User: The target is a fibronectin type-III domain-containing protein from Hexapoda, possibly a single domain of it: MNEINQPHPPPPSPAPTGKPVTTIAHNTSATSVYISWKPPPPDTILGEFLGYRITFRTRDRHAEDVKEIYIRDSTVESHEIHNLETYTQYLVSIQVFNPEGLGPPTTVLVMTDEGGK

The starting minibinder has 65 residues: SYYDFPVNVDGEEYWINVDITDWQLEFIKEEGLRFVKARKVEEGAYLDLEDEEGNSWVIFAKKKQ

Predicted starting complex, target first:
């Protein structure tokens, strides 16, 4: 009777299928960049909209230097990243997430200013 | 190098001439990116691109001035 008394688990809800749109980025100094976006269509979140994951890395140094920021607030639509290397190309990715996981990213290529005063 | 891209303003299609640098072209080639649309701003345009997997990518290109 043991296996008959165990209910089948419900199918897992999907991770989001939507990605941030209208994404912009620009440097704000030699060591900082600003990024902003709009959320994907609400019907692509496919669960509770928890917030965003931002990842960033230098274009020339890939997986070992990836940094991430979680923003557990779905109403946030911009972020400033600090403590970056000067005059350096960065790849910045933004994903939404729900309790089941991360949606696909939007990635922007942005460069910090040279030796900024 | 300078390239022309269509942008839409109030239902009208206009063209903007922007500088896509050599390293941006190399990046587009390396990542296999295709053009989707351009978003005009005062300083140039954000180019919305897509890779073969359907992931979204963005670069900024300064206008000719």
């Amino acid at each position: 009777m043991n296996e008959i008394n165990q209910p089948h688990p419900p199918p897992p809800s999907p991770a989001p299928t939507g990605k941030p749109v209208t994404t912009i980025a620009h440097n704000t100094s030699a060591t900082s960049v600003y990024i902003s976006w709009k959320p994907p269509p609400p019907d692509t979140i496919l669960g509770e909209f928890l917030g965003y994951r931002i990842t960033f890395r230098t274009r020339d140094r890939h997986a070992e230097d990836v940094k991430e920021i979680y923003i557990r607030d779905s109403t946030v639509e911009s972020h400033e990243i600090h403590n970056l290397e000067t005059y350096t190309q960065y790849l910045v990715s933004i994903q939404v997430f729900n309790p089941e996981g991360l949606g696909p990213p939007t990635t922007v290529l942005v460069m910090t200013d040279e030796g900024g005063k | 190098s300078y390239y022309d891209f269509p942008v839409n303003v109030d239902g009208e299609e206009y063209w903007i001439n922007v500088d896509i640098t050599d390293w941006q072209l190399e990046f587009i080639k390396e990542e296999g990116l295709r053009f989707v649309k351009a978003r005009k701003v005062e300083e140039g345009a954000y180019l919305d691109l897509e890779d073969e997997e359907g992931n979204s990518w963005v670069i900024f290109a300064k206008k000719k001035q």

Where do they meet?

Expert: All structures and outcomes here are computed, and each verdict on binding comes from a prediction of the interface, not a measurement. The binder's fifth strand pairs with the target's strand around Thr107 to Leu109. On one side, the binder's helix covers target Arg59, Gln89, Leu91 and Leu109. On the other, its third and fourth strands meet target Thr22 to Ala25.

User: What does Arg39Ser do to the binder?

Expert: It is computed to be strongly unfavorable. Arg39, on the third strand, lies against target Thr22 and hydrogen-bonds to the backbone of Thr23. With serine, the binder has no reliable placement, perhaps because such a short side chain cannot reach that backbone.

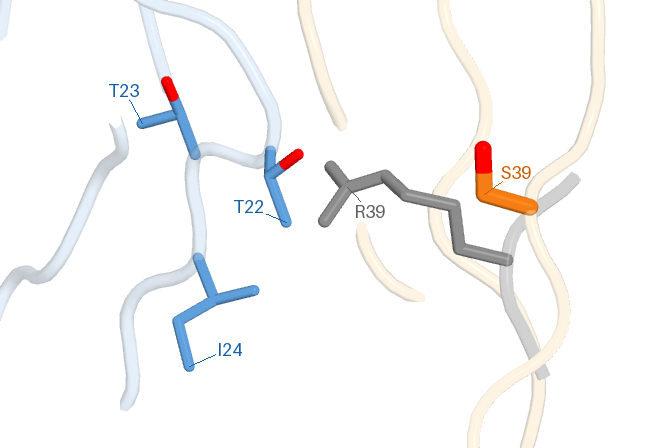
Arg39Ser near target Thr22, Thr23 and Ile24, with the old side chain gray, the new one orange and the target's residues blue. Throughout, dashed lines are the polar contacts of just the one model drawn; the discussion ignores those that don't recur across predictions.

User: How about Tyr46Arg, Glu50Phe and Ile59Val together?

Expert: The predicted effect is very negative. On the binder's fourth strand, Tyr46 rests on target Ile24 and hydrogen-bonds to the Ala25 backbone, while Glu50 grazes Lys19. Binder Ile59, on the fifth strand, touches target Leu109. The variant's position is uncertain, and no single change can be blamed.

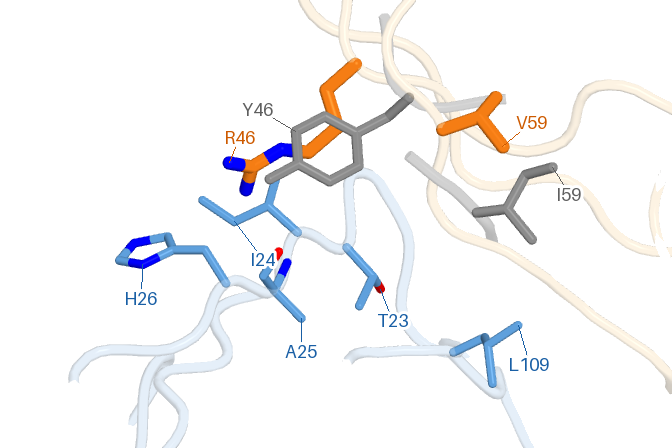
Tyr46Arg and Ile59Val overlaid on the earlier design's pose, near target Ile24, Ala25 and Leu109.

User: And Arg39Leu with Glu50Thr and Trp57Asn?

Expert: This set is also computed to be highly unfavorable, and it yields no dependable pose. Leucine cannot supply arginine's hydrogen bond to target Thr23, and asparagine lacks the broad ring that binder Trp57 lays on target Thr107 from the fifth strand. Either loss could matter, as could the change at 50.

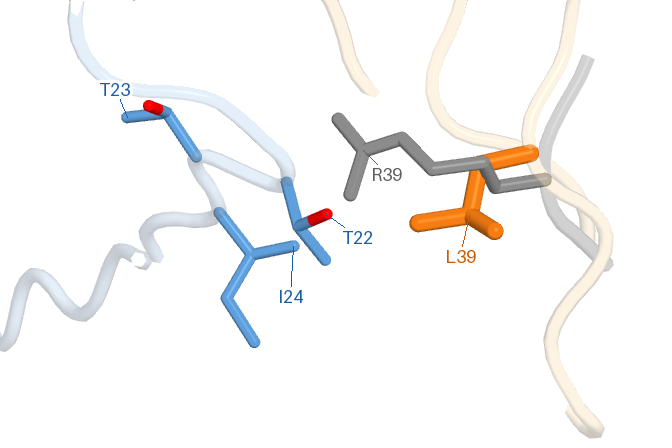
Arg39Leu beside target Thr22, Thr23 and Ile24.

User: What about Tyr46Arg, Ser56Gly and Val58Tyr?

Expert: Together they have a large negative predicted effect. Binder Ser56 hydrogen-bonds to target Lys19, touches Thr106 and pairs backbones with Thr107. Binder Val58 continues that pairing with Thr107 and Leu109 and sits against Val108. Glycine may loosen the strand and tyrosine may crowd it, but the pose is unresolved and Tyr46 changes too.

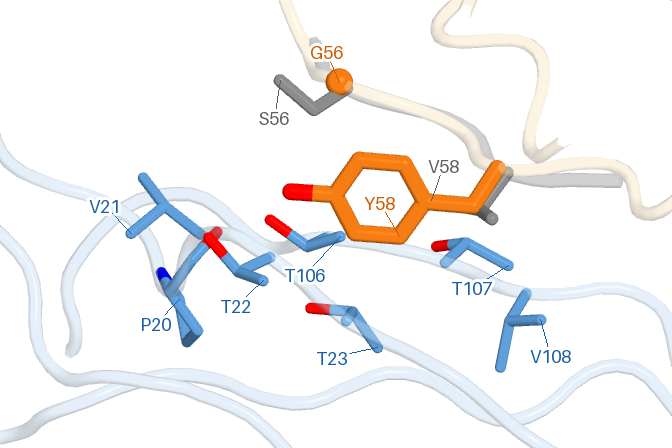
Val58Tyr and Ser56Gly overlaid on the earlier design's pose, near target Thr106, Thr107 and Val108.

User: How does Arg39Gln fare alone?

Expert: The prediction is sharply negative, with no trustworthy placement. Glutamine can donate hydrogen bonds, but it is shorter than arginine and uncharged. Taken with the serine result, this suggests that the contacts with target Thr22 and Thr23 depend on arginine's reach or charge.

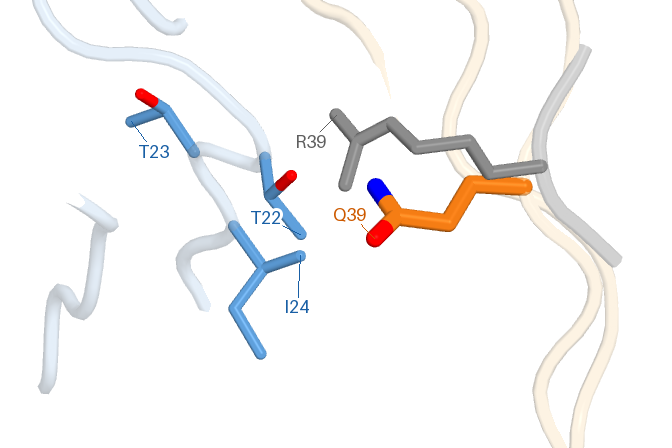
Arg39Gln next to target Thr22, Thr23 and Ile24.

User: Suppose Arg39His comes with Ser56Leu and Val58Leu?

Expert: That variant is computed to be very unfavorable, and its pose is uncertain. Leucine at 56 has no hydroxyl to offer target Lys19, and at 58 it changes the shape facing Val108. Replacing binder Arg39 might suffice to explain the result, so neither leucine can be judged separately.

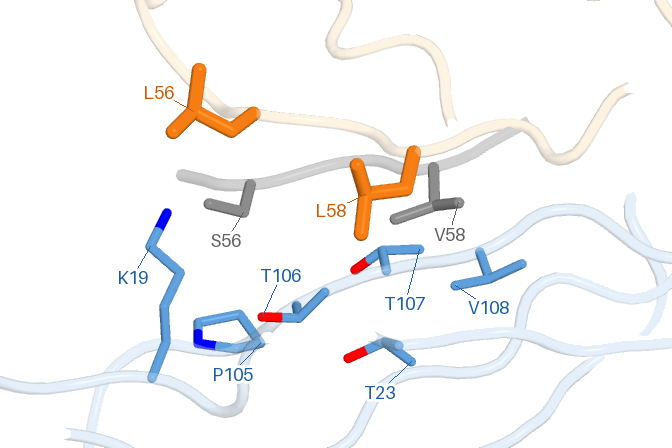
Val58Leu and Ser56Leu near target Lys19, Thr106, Thr107 and Val108.

User: What happens with just Val58Gly?

Expert: Its predicted effect is strongly negative, leaving no convincing pose. Glycine keeps the backbone groups that bond to target Thr107 and Leu109, but has no side chain to set against Val108. Valine also favors an extended strand, so it probably helps hold those groups in position.

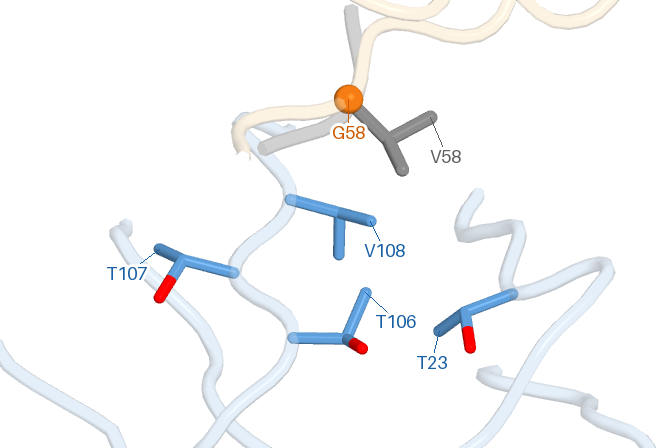
Val58Gly opposite target Thr107 and Val108.

User: And Glu50Gln?

Expert: It is computed to be about neutral. Binder Glu50 only brushes target Lys19, and glutamine makes no lasting contact, so the negative charge seems dispensable. Binder Trp23 picks up a contact with target Met111, without a clear benefit. The starting design remains the running best.

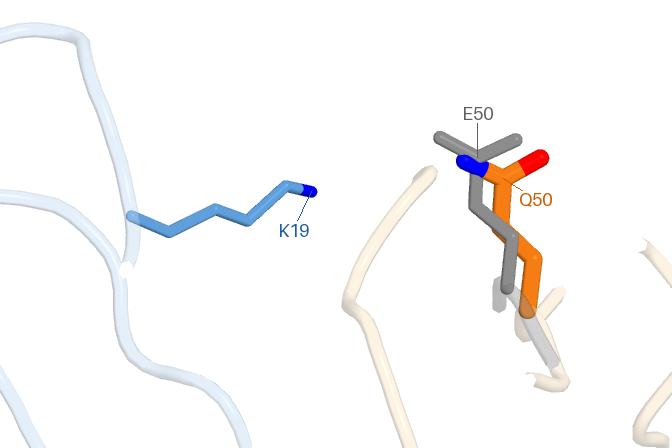
Glu50Gln near target Lys19.

User: What does Trp57Phe do?

Expert: This change is computed to be favorable, and the variant becomes the running best. Phenylalanine lies on target Thr107 as tryptophan does. In the helix, binder Trp23 gains a backbone hydrogen bond to target Arg59 and touches Met111. The smaller ring may let the binder settle more closely, though the Met111 contact also appears in the neutral Glu50Gln variant.

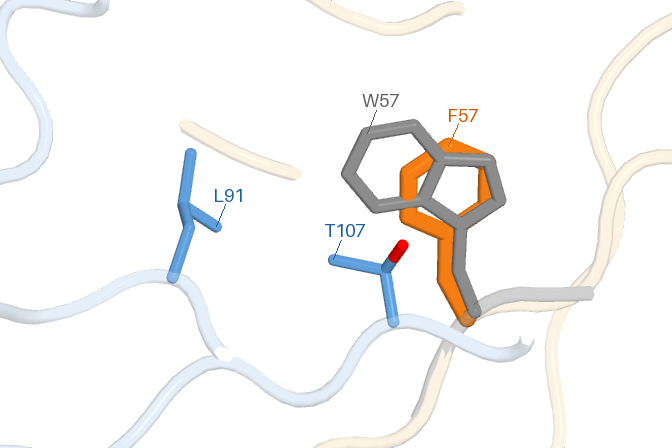
Trp57Phe with target Leu91 and Thr107.

User: On that background, what about Glu12Lys, Thr21Glu and Glu26Asp?

Expert: The predicted effect is positive, so all three join Phe57 in the running best. Binder positions 12, on the second strand, and 21, in a loop, have no persistent target contact before or after. Helix position 26 skims target Arg59 with either acid. These contacts do not explain the gain, and it cannot be assigned to one change.

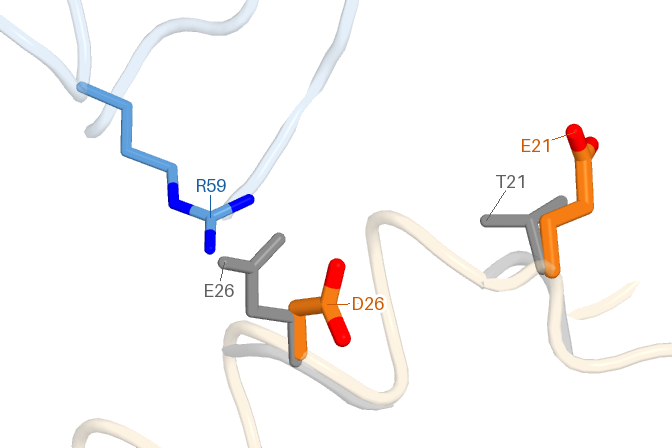
Glu26Asp and Thr21Glu, with target Arg59.

User: Does Asp10Asn matter?

Expert: The prediction is essentially unchanged. Neither residue keeps contact with the target from this binder loop, which may be why removing the charge does so little. The running best retains Asp10.

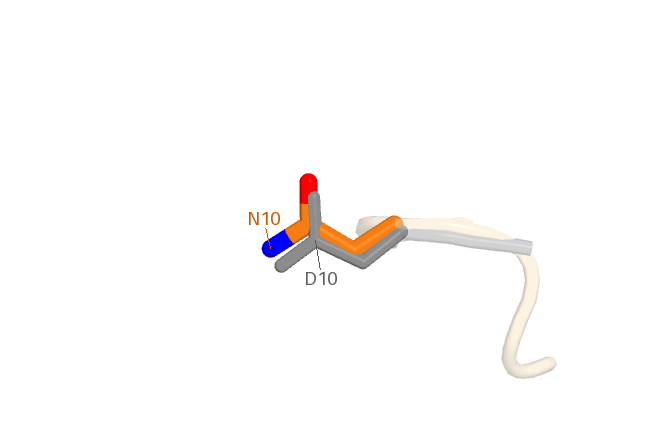
Asp10Asn, with no target residue close enough to draw.

User: What about Ile59Ser?

Expert: It is computed to be heavily unfavorable. Binder Ile59 packs against target Leu109, whereas serine hydrogen-bonds to that residue's backbone. The new bond apparently cannot repay the lost hydrophobic contact, plausibly because a polar group must give up bonds to water to form it.

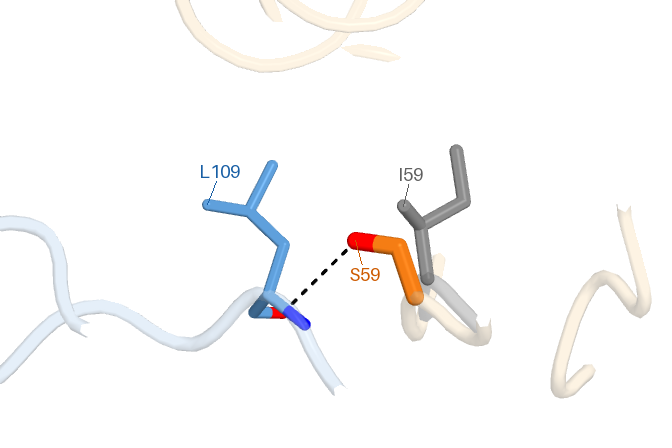
Ile59Ser beside target Leu109.

User: And Phe57Leu?

Expert: A large negative effect is predicted. Leucine still touches target Thr107, so the contacts alone do not explain the drop. Since tryptophan and phenylalanine both do better in their respective designs, a flat aromatic face probably suits this spot or supports the binder's own fold.

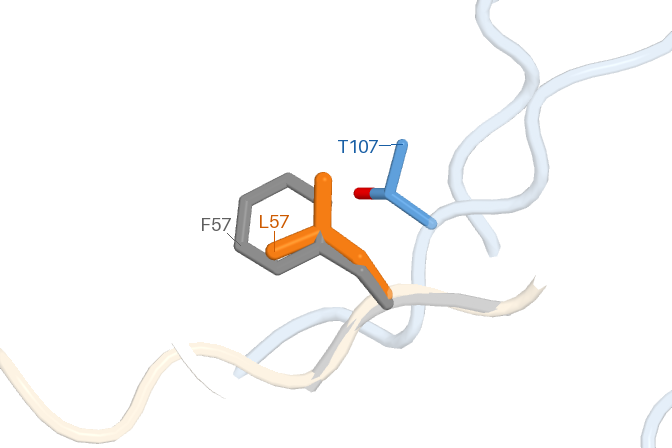
Phe57Leu against target Thr107.

User: How does Phe27Met compare with the running best?

Expert: It is computed to be unfavorable. From the helix, methionine reaches the same target residues as phenylalanine, Arg59, Leu91 and Leu109, but binder Trp23 loses its backbone hydrogen bond to Arg59. A rigid ring may seat the helix better than a flexible chain does.

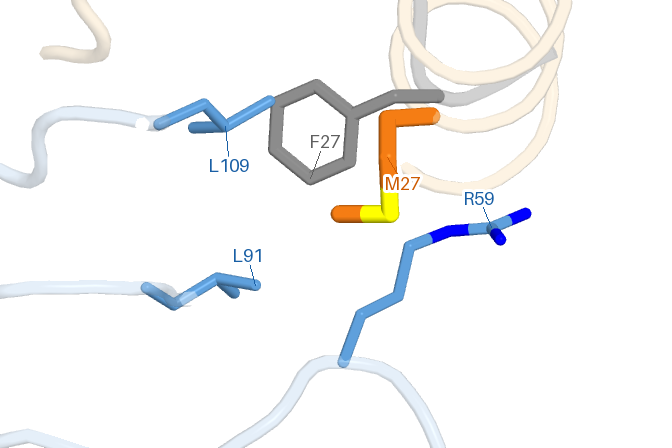
Phe27Met among target Arg59, Leu91 and Leu109.

User: What about Trp23Leu?

Expert: Here the predicted effect is negative. Leucine keeps the helix's backbone hydrogen bond to target Arg59 and the contact with Gln89, but loses Leu109 and Met111. Tryptophan's wide ring seems necessary to span this largely hydrophobic patch.

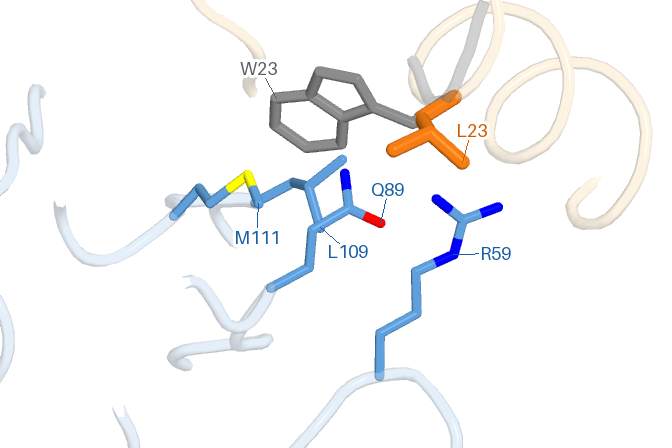
Trp23Leu with target Arg59, Gln89, Leu109 and Met111.

User: And Tyr46Ala?

Expert: It is computed to be roughly neutral, so the running best keeps Tyr46. Alanine still touches target Ile24 but loses the hydrogen bond to Ala25. Meanwhile, binder Arg39 gains a bond to the target's Thr22 backbone and binder Phe60 meets Ile24, which may compensate.

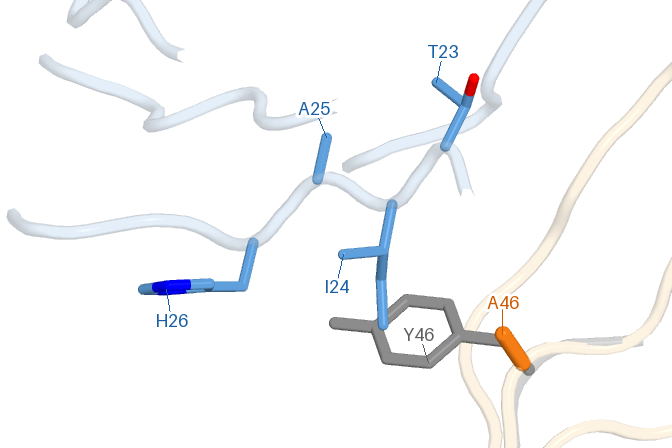
Tyr46Ala near target Ile24 and Ala25.

User: Which design comes out best overall?

Expert: The one carrying Glu12Lys, Thr21Glu, Glu26Asp and Trp57Phe. Its interface is modelled with confidence and predicted to be far better than the starting one: SYYDFPVNVDGKEYWINVDIEDWQLDFIKEEGLRFVKARKVEEGAYLDLEDEEGNSFVIFAKKKQ

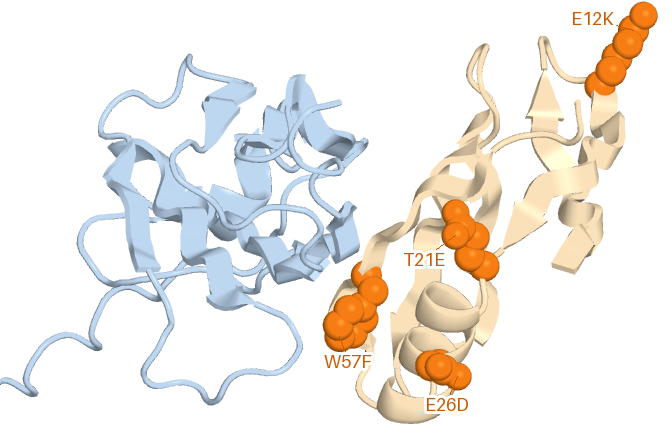
The whole final complex, with the target pale blue, the binder pale orange and side chains that differ from the start as orange spheres.

User: So what does this target want from a binder?

Expert: The predictions favor a strand paired with target Thr107 to Leu109 and backed by hydrophobic side chains. On the binder, that means an aromatic ring at 57, preferably phenylalanine, valine at 58 against target Val108, and isoleucine at 59 against target Leu109. They also favor large aromatics on the helix, Trp23 and Phe27, over the patch around target Leu109, and Arg39 reaching the target's Thr23 backbone.

Binder Ser56 bonds to target Lys19 and binder Glu30 forms a salt bridge with target Arg59, but neither is tested alone. Binder positions 10, 46 and 50 tolerate asparagine, alanine and glutamine respectively, while Lys12, Glu21 and Asp26 are supported only as a group. The predictions argue against shortening Arg39, putting glycine at 58 or serine at 59, and swapping the rings at 23, 27 or 57 for nonaromatic side chains.